# Nanobody design against an ArnR1-like winged helix domain

The surface covered by this binder was mostly loop: the end of a helix, the stretch of hydrophobic and charged residues after it, and part of a second loop bearing an arginine. It belongs to an ArnR1-like winged helix-turn-helix domain-containing protein from Planctomycetia. Binding was never measured, and all structures and outcomes here were computed.

Target sequence: MNRLLPKPQRSVLRTFHQYLMEPREMLCFWGAGWDKHHLALEELVEKELLVREKRPGAYSLTKAGFEMMRECERTGA

Starting nanobody: EVQLLESGGGLVQAGDSLRLSCAASGRTDSIFMIGWFRQAPGKEREFVAAIRRRSGRTYYADSVKGRFTISRDNAKNTVYLQMNSLKPEDTAIYYCAALLVGSPGSEYEPRFYDYWGQGTQVTVSS

Predicted structure:
Amino acid sequence: MNRLLPKPQRSVLRTFHQYLMEPREMLCFWGAGWDKHHLALEELVEKELLVREKRPGAYSLTKAGFEMMRECERTGA
Amino acid sequence: EVQLLESGGGLVQAGDSLRLSCAASGRTDSIFMIGWFRQAPGKEREFVAAIRRRSGRTYYADSVKGRFTISRDNAKNTVYLQMNSLKPEDTAIYYCAALLVGSPGSEYEPRFYDYWGQGTQVTVSS
Repeated sequence: MNRLLPKPQRSVLRTFHQYLMEPREMLCFWGAGWDKHHLALEELVEKELLVREKRPGAYSLTKAGFEMMRECERTGA
Repeated sequence: EVQLLESGGGLVQAGDSLRLSCAASGRTDSIFMIGWFRQAPGKEREFVAAIRRRSGRTYYADSVKGRFTISRDNAKNTVYLQMNSLKPEDTAIYYCAALLVGSPGSEYEPRFYDYWGQGTQVTVSS
């Protein structure tokens, strides 16, 4: 499952992991972070692993996204 | 909307302790982090300490590490700042503030905090 996520999407989930984000906590992407991640962020929203929040540039993990993030870190993917 | 109310300020002598409280009300489930900032006369507002609402992870300015402890009671929607070994340079108005959205470095910058209390005066005499 996490082996099927493209590298850019895994990189976004790693960013959430590095900042110790829990489900429903908003993380804002802006500047260079936005430029790097914005396509993957929207793709993860389409997969229902993230929620696009009302605040511009802000995304949060769904429960499924949080579990996927942890799975990626457990397997080293 | 979030409302924040500080209490616990006062006049103390160097070496004394004080505990500040920040009671949050309103849409408190939207809070990512509560921070304490302080402003001395003629100075910029500066970061003191912060605590994440869900995880409890804490952050401290170098100038207060080892002397101040931030803690929380989520059942009461209250954050505490225990200030030990107070020094005259700790004299300031102390503000609590609520941050709704995480971003690297935002916890240290007043301009990113969405809601602010009215402040409580702490005065430390020599």

Numbering is sequential along each chain and follows no antibody scheme. Each mutant was compared with the parent, the best design up to that point.

## CDR3 and CDR1 along the target loop

S103G removed a CDR3 hydroxyl that hydrogen-bonded to target W30. The target was predicted to find this mutant an unchanged partner. Glycine only grazed target Y19, L27 and C28, while binder F112 came to rest on W30. The hydrogen bond was apparently dispensable, or the new packing made up for it.

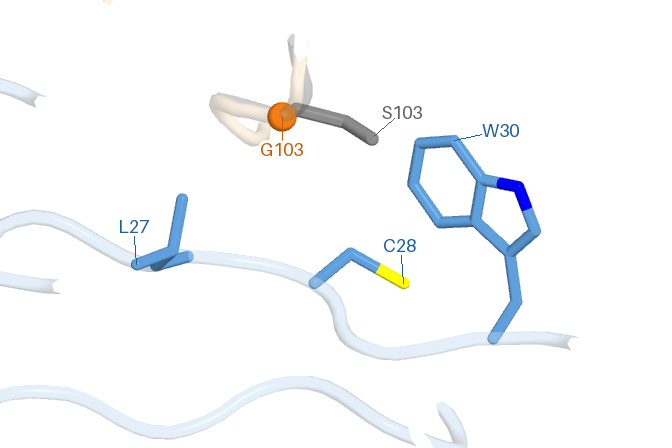
Binder edit S103G near target L27, C28 and W30, with the old side chain gray, the new one orange and target residues blue. Here and below, any dashes link polar atoms that lie close in one sampled model; the text counts only contacts that most of the models share.

F32W enlarged a CDR1 ring that lay against target M21 and E25. With this edit, the modelled binder held the target far less firmly. No reliable pose emerged, perhaps because the larger indole did not fit.

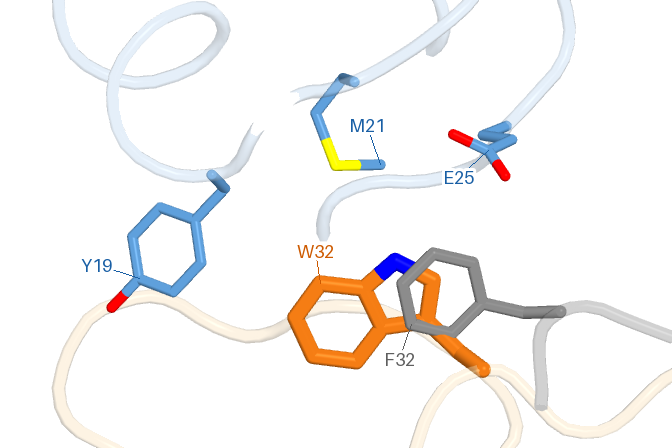
Binder edit F32W with target Y19, M21 and E25.

P104F replaced a CDR3 proline resting on target Y19. The binder was then expected to bind about as tightly as the parent. Phenylalanine also lay against Y19, suggesting that either ring could serve.

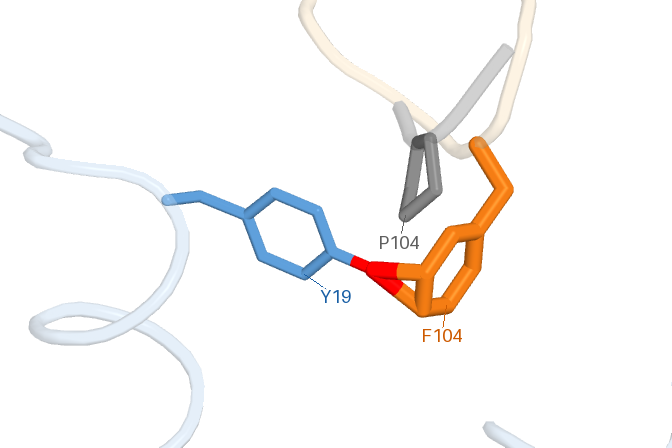
Binder edit P104F beside target Y19.

L100F changed a CDR3 leucine that only brushed target M26. There was reason to expect binding neither stronger nor weaker. The ring skimmed target M26 and R55, probably too peripheral for its bulk to count.

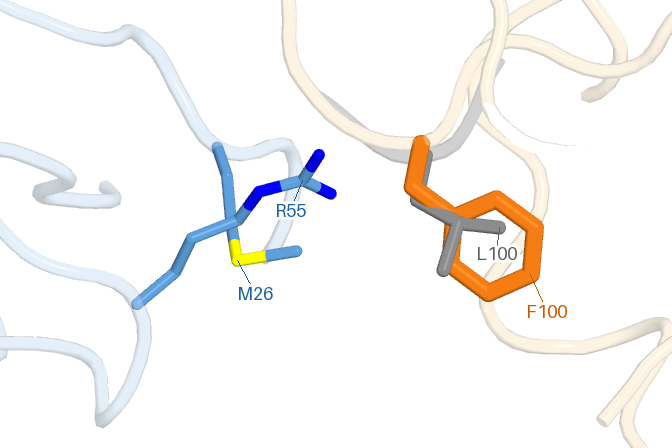
Binder edit L100F near target M26 and R55.

F32K put a flexible, charged chain in place of the ring on target M21 and E25. The target was predicted to find this a far looser partner. The model gave no dependable pose, so any attraction to E25 seemingly failed to replace the ring's packing.

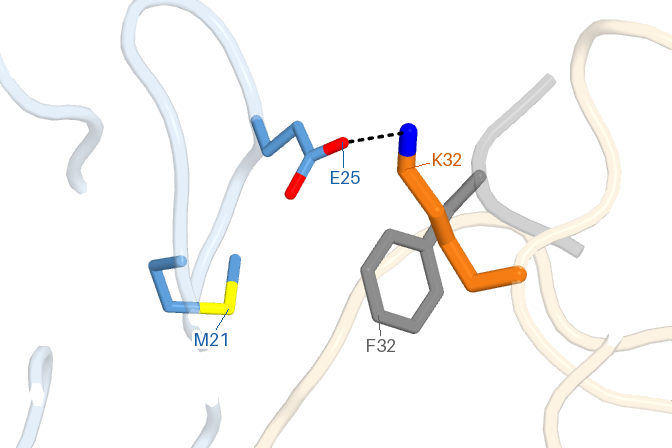
Binder edit F32K with target M21 and E25.

P104V exchanged the proline on target Y19 for a branched aliphatic residue. In the prediction, the binder held the target much less firmly and could not be placed with confidence. Since phenylalanine had been tolerated, losing proline's rigidity cannot be the whole explanation. Valine's branching next to the backbone may have distorted the loop.

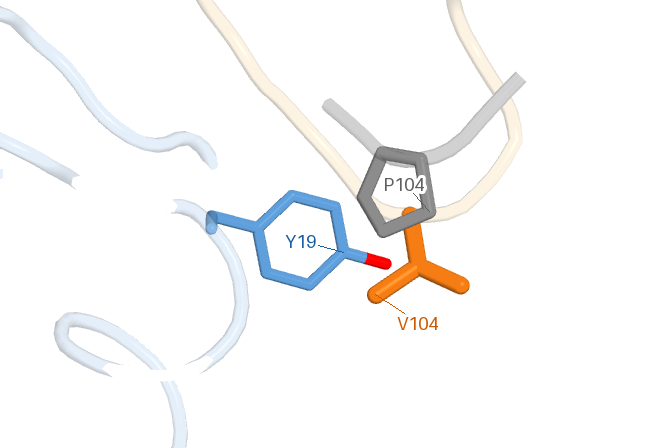
Binder edit P104V beside target Y19.

V101S made a polar residue of a CDR3 valine nestled against target M26, L27, C28 and R55. Computed binding stayed about as tight as the parent's. Serine kept the packing on M26 and hydrogen-bonded to R55, which may have offset the lost hydrophobic contact.

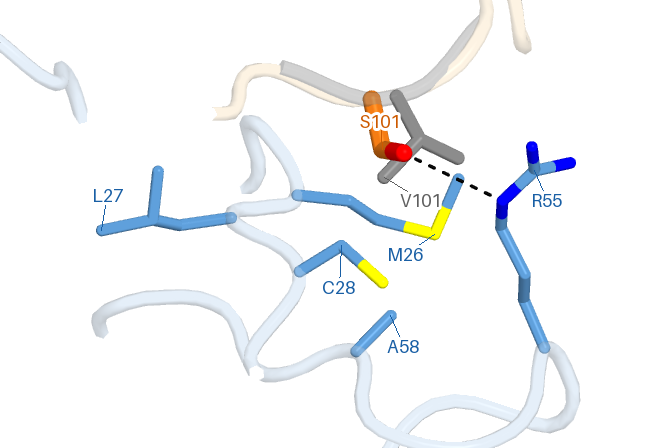
Binder edit V101S among target M26, L27, C28, R55 and A58.

L100Q placed an amide where leucine had grazed target M26. Binding was expected to be essentially unaltered. Glutamine, like phenylalanine, only skimmed target M26 and R55, consistent with a position at the rim.

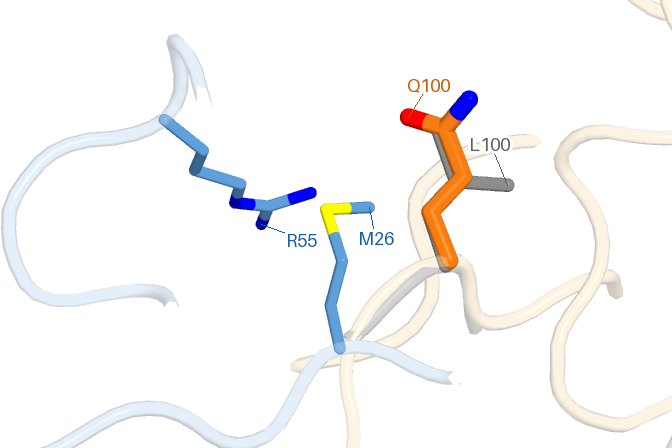
Binder edit L100Q near target M26 and R55.

V101L lengthened the side chain lying against target M26, L27, C28 and R55. The model made this a much looser partner for the target, with no trustworthy pose. As the smaller serine had been accepted, crowding was a plausible cause.

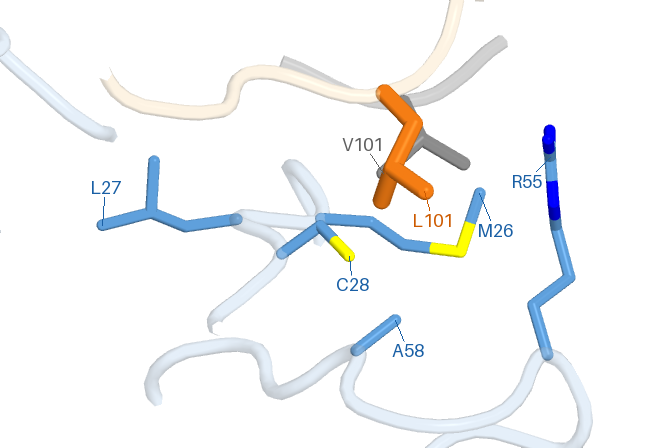
Binder edit V101L among target M26, L27, C28, R55 and A58.

F32I swapped the ring on target M21 and E25 for a branched hydrophobic chain. The binder was predicted to hold the target far less firmly. Its placement was again uncertain, suggesting that the site needed phenylalanine's shape as well as its hydrophobicity.

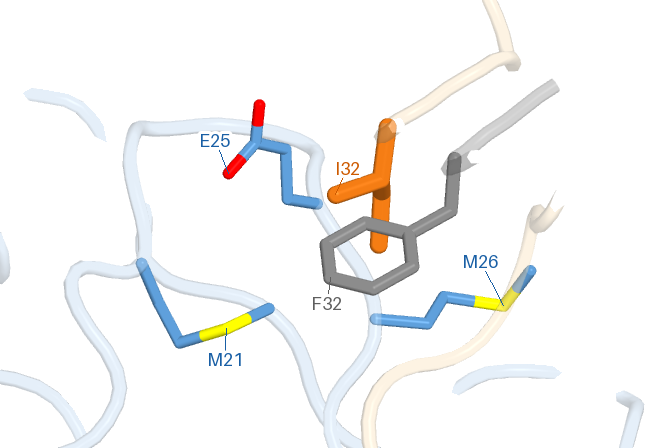
Binder edit F32I with target M21, E25 and M26.

S103Y put a phenol in place of the serine hydrogen-bonded to target W30. Following this edit, the binder was predicted to bind more tightly, and the mutant became the parent. Tyrosine lay against target C28 and W30 and hydrogen-bonded to R55, while binder P104 gained contact with target L27. The ring probably covered hydrophobic surface that serine and glycine were too small to fill.

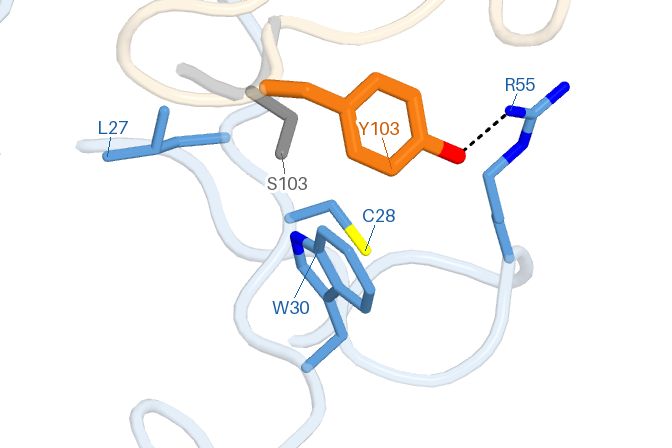
Binder edit S103Y among target L27, C28, W30 and R55.

## The side of target R55 and the CDR2 contacts

D114N, made like the subsequent edits with Y103 retained, neutralized a CDR3 aspartate that formed a salt bridge with target R55. There was reason to expect weaker binding. Asparagine hardly reached R55 despite its similar size, which pointed to the charge as the useful feature.

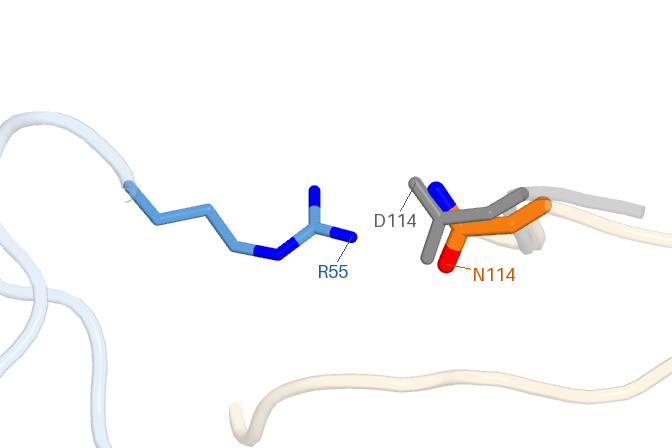
Binder edit D114N beside target R55.

D114Q replaced the same partner of target R55 with a longer amide. The target was predicted to find this mutant a looser partner. Glutamine made no persistent contact with the target, so extra reach apparently could not stand in for charge.

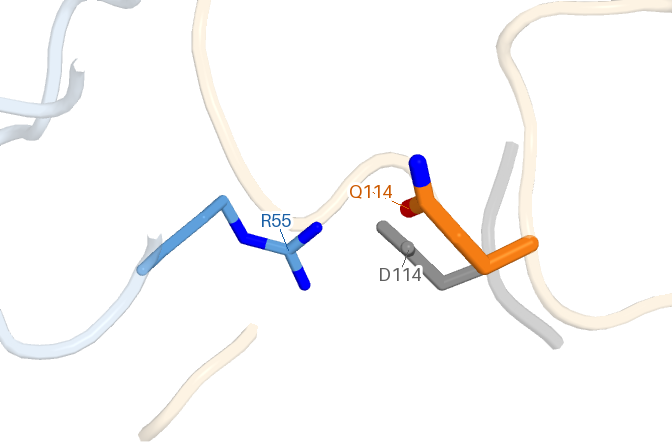
Binder edit D114Q beside target R55.

R52S shortened a CDR2 arginine that hydrogen-bonded to the backbone of target Y19 and L20 and formed a salt bridge with E25. The modelled binder held the target less firmly. Serine had no lasting contact, although binder R54 gained packing on target E22 and a hydrogen bond to the P23 backbone, and binder R57 bonded to the target's Q18 backbone. These evidently did not replace an arginine suited to the exposed carbonyls at a helix end.

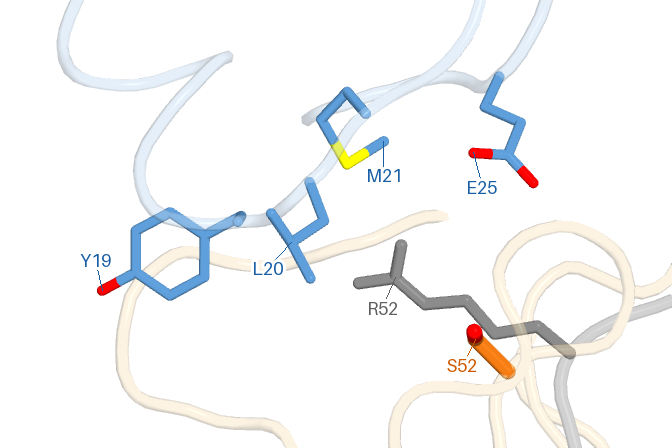
Binder edit R52S with target Y19, L20, M21 and E25.

V101L was tried again on the Y103 parent, where valine still touched target M26, L27, C28 and R55. The binder was expected to bind less tightly. This time there was a pose, in which leucine kept M26, C28 and R55 but lost L27. The penalty was milder, but again suggested limited room.

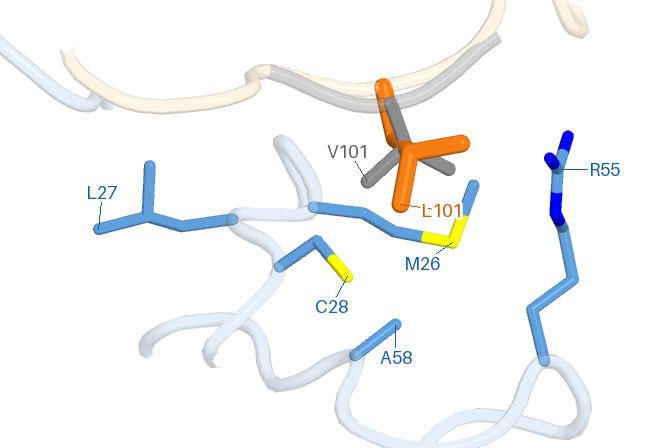
Binder edit V101L, in the Y103 parent, among target M26, L27, C28, R55 and A58.

R54Q neutralized a CDR2 arginine that rested on target E25 and sat near the like charge of target R24. Predicted binding was neither stronger nor weaker. Glutamine still lay on E25. Relief of repulsion may have balanced lost attraction to the nearby target glutamates.

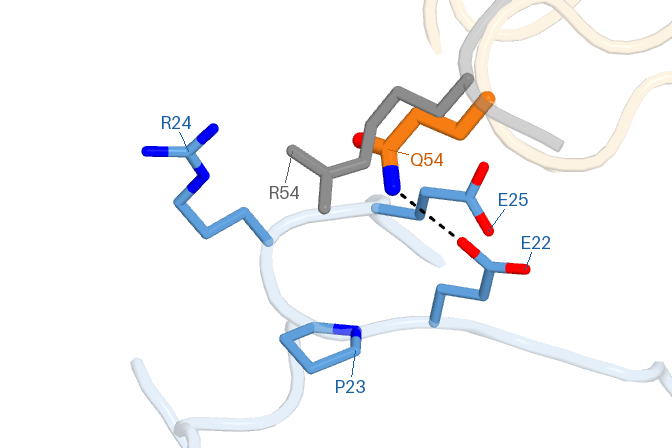
Binder edit R54Q with target E22, P23, R24 and E25.

## Around target Y19 and M21

F32R substituted arginine for the ring on target M21 and E25. The target was expected to find this a looser partner. Arginine hydrogen-bonded to the Y19 backbone instead, and binder R54 traded packing on E25 for a salt bridge. Binder P104 reached target T15, and the backbone of binder G105 bonded to Y19. These contacts apparently did not repay the loss of the ring. Because the parent differed, this milder loss does not show that arginine suited the position better than the earlier replacements.

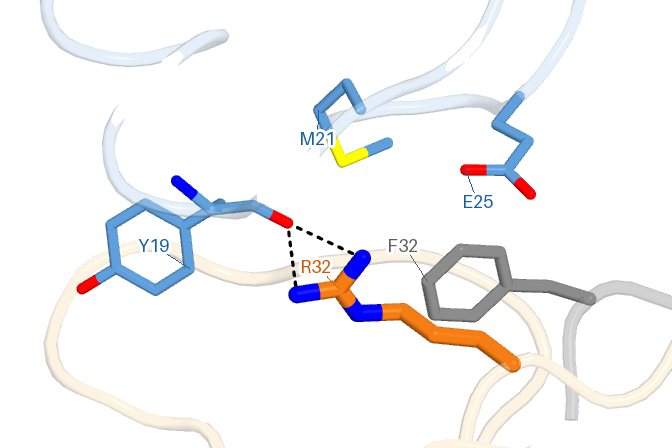
Binder edit F32R with target Y19, M21 and E25.

G102F added a side chain to a CDR3 glycine whose backbone hydrogen-bonded to that of target M26 and C28. With this edit, the binder was predicted to hold the target far more firmly, and it was carried forward. The backbone pairing survived, and the ring settled against target Y19, M21 and L27, probably filling a hydrophobic hollow that glycine had left open. Binder V101 lost contact with L27, while binder R54 gained packing on target E22 and a hydrogen bond to the P23 backbone.

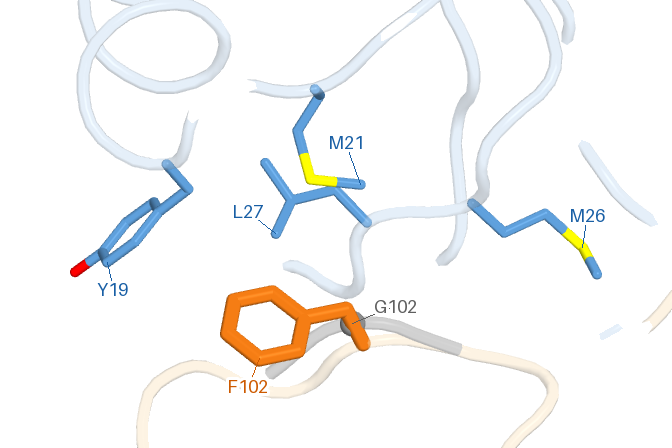
Binder edit G102F among target Y19, M21, M26 and L27.

## The assembled interface

The best design was G102F/S103Y, with a confidently modelled interface and much stronger predicted binding than the starting nanobody. Y103 still lay on target C28 and W30, though its hydrogen bond to R55 was no longer evident.

Final sequence: EVQLLESGGGLVQAGDSLRLSCAASGRTDSIFMIGWFRQAPGKEREFVAAIRRRSGRTYYADSVKGRFTISRDNAKNTVYLQMNSLKPEDTAIYYCAALLVFYPGSEYEPRFYDYWGQGTQVTVSS

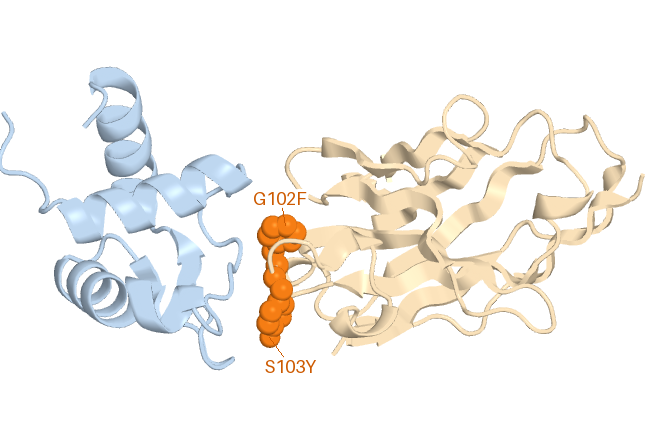
The whole final complex, with the target pale blue, the binder pale orange and the side chains changed by G102F/S103Y as orange spheres.

## What this target wants

The predictions favored aromatic side chains on a CDR3 backbone paired with target M26 and C28. Phenylalanine at binder position 102 covered target Y19, M21 and L27, and tyrosine at 103 covered C28 and W30. At binder position 32, phenylalanine against target M21 and E25 outperformed every replacement tried.

They also favored keeping charged residues on the flanks: binder D114 opposite target R55, and binder R52 at the backbone of target Y19 and L20. Binder position 101 suited a small residue, valine or serine, and 104 accepted proline or phenylalanine against target Y19. Binder positions 100 and 54 tolerated the edits tried without benefit.

The changes to avoid in the binder, on these predictions, were tryptophan, isoleucine or a positive charge at 32, leucine at 101, valine at 104, a neutral amide at 114 and shortening R52 to serine.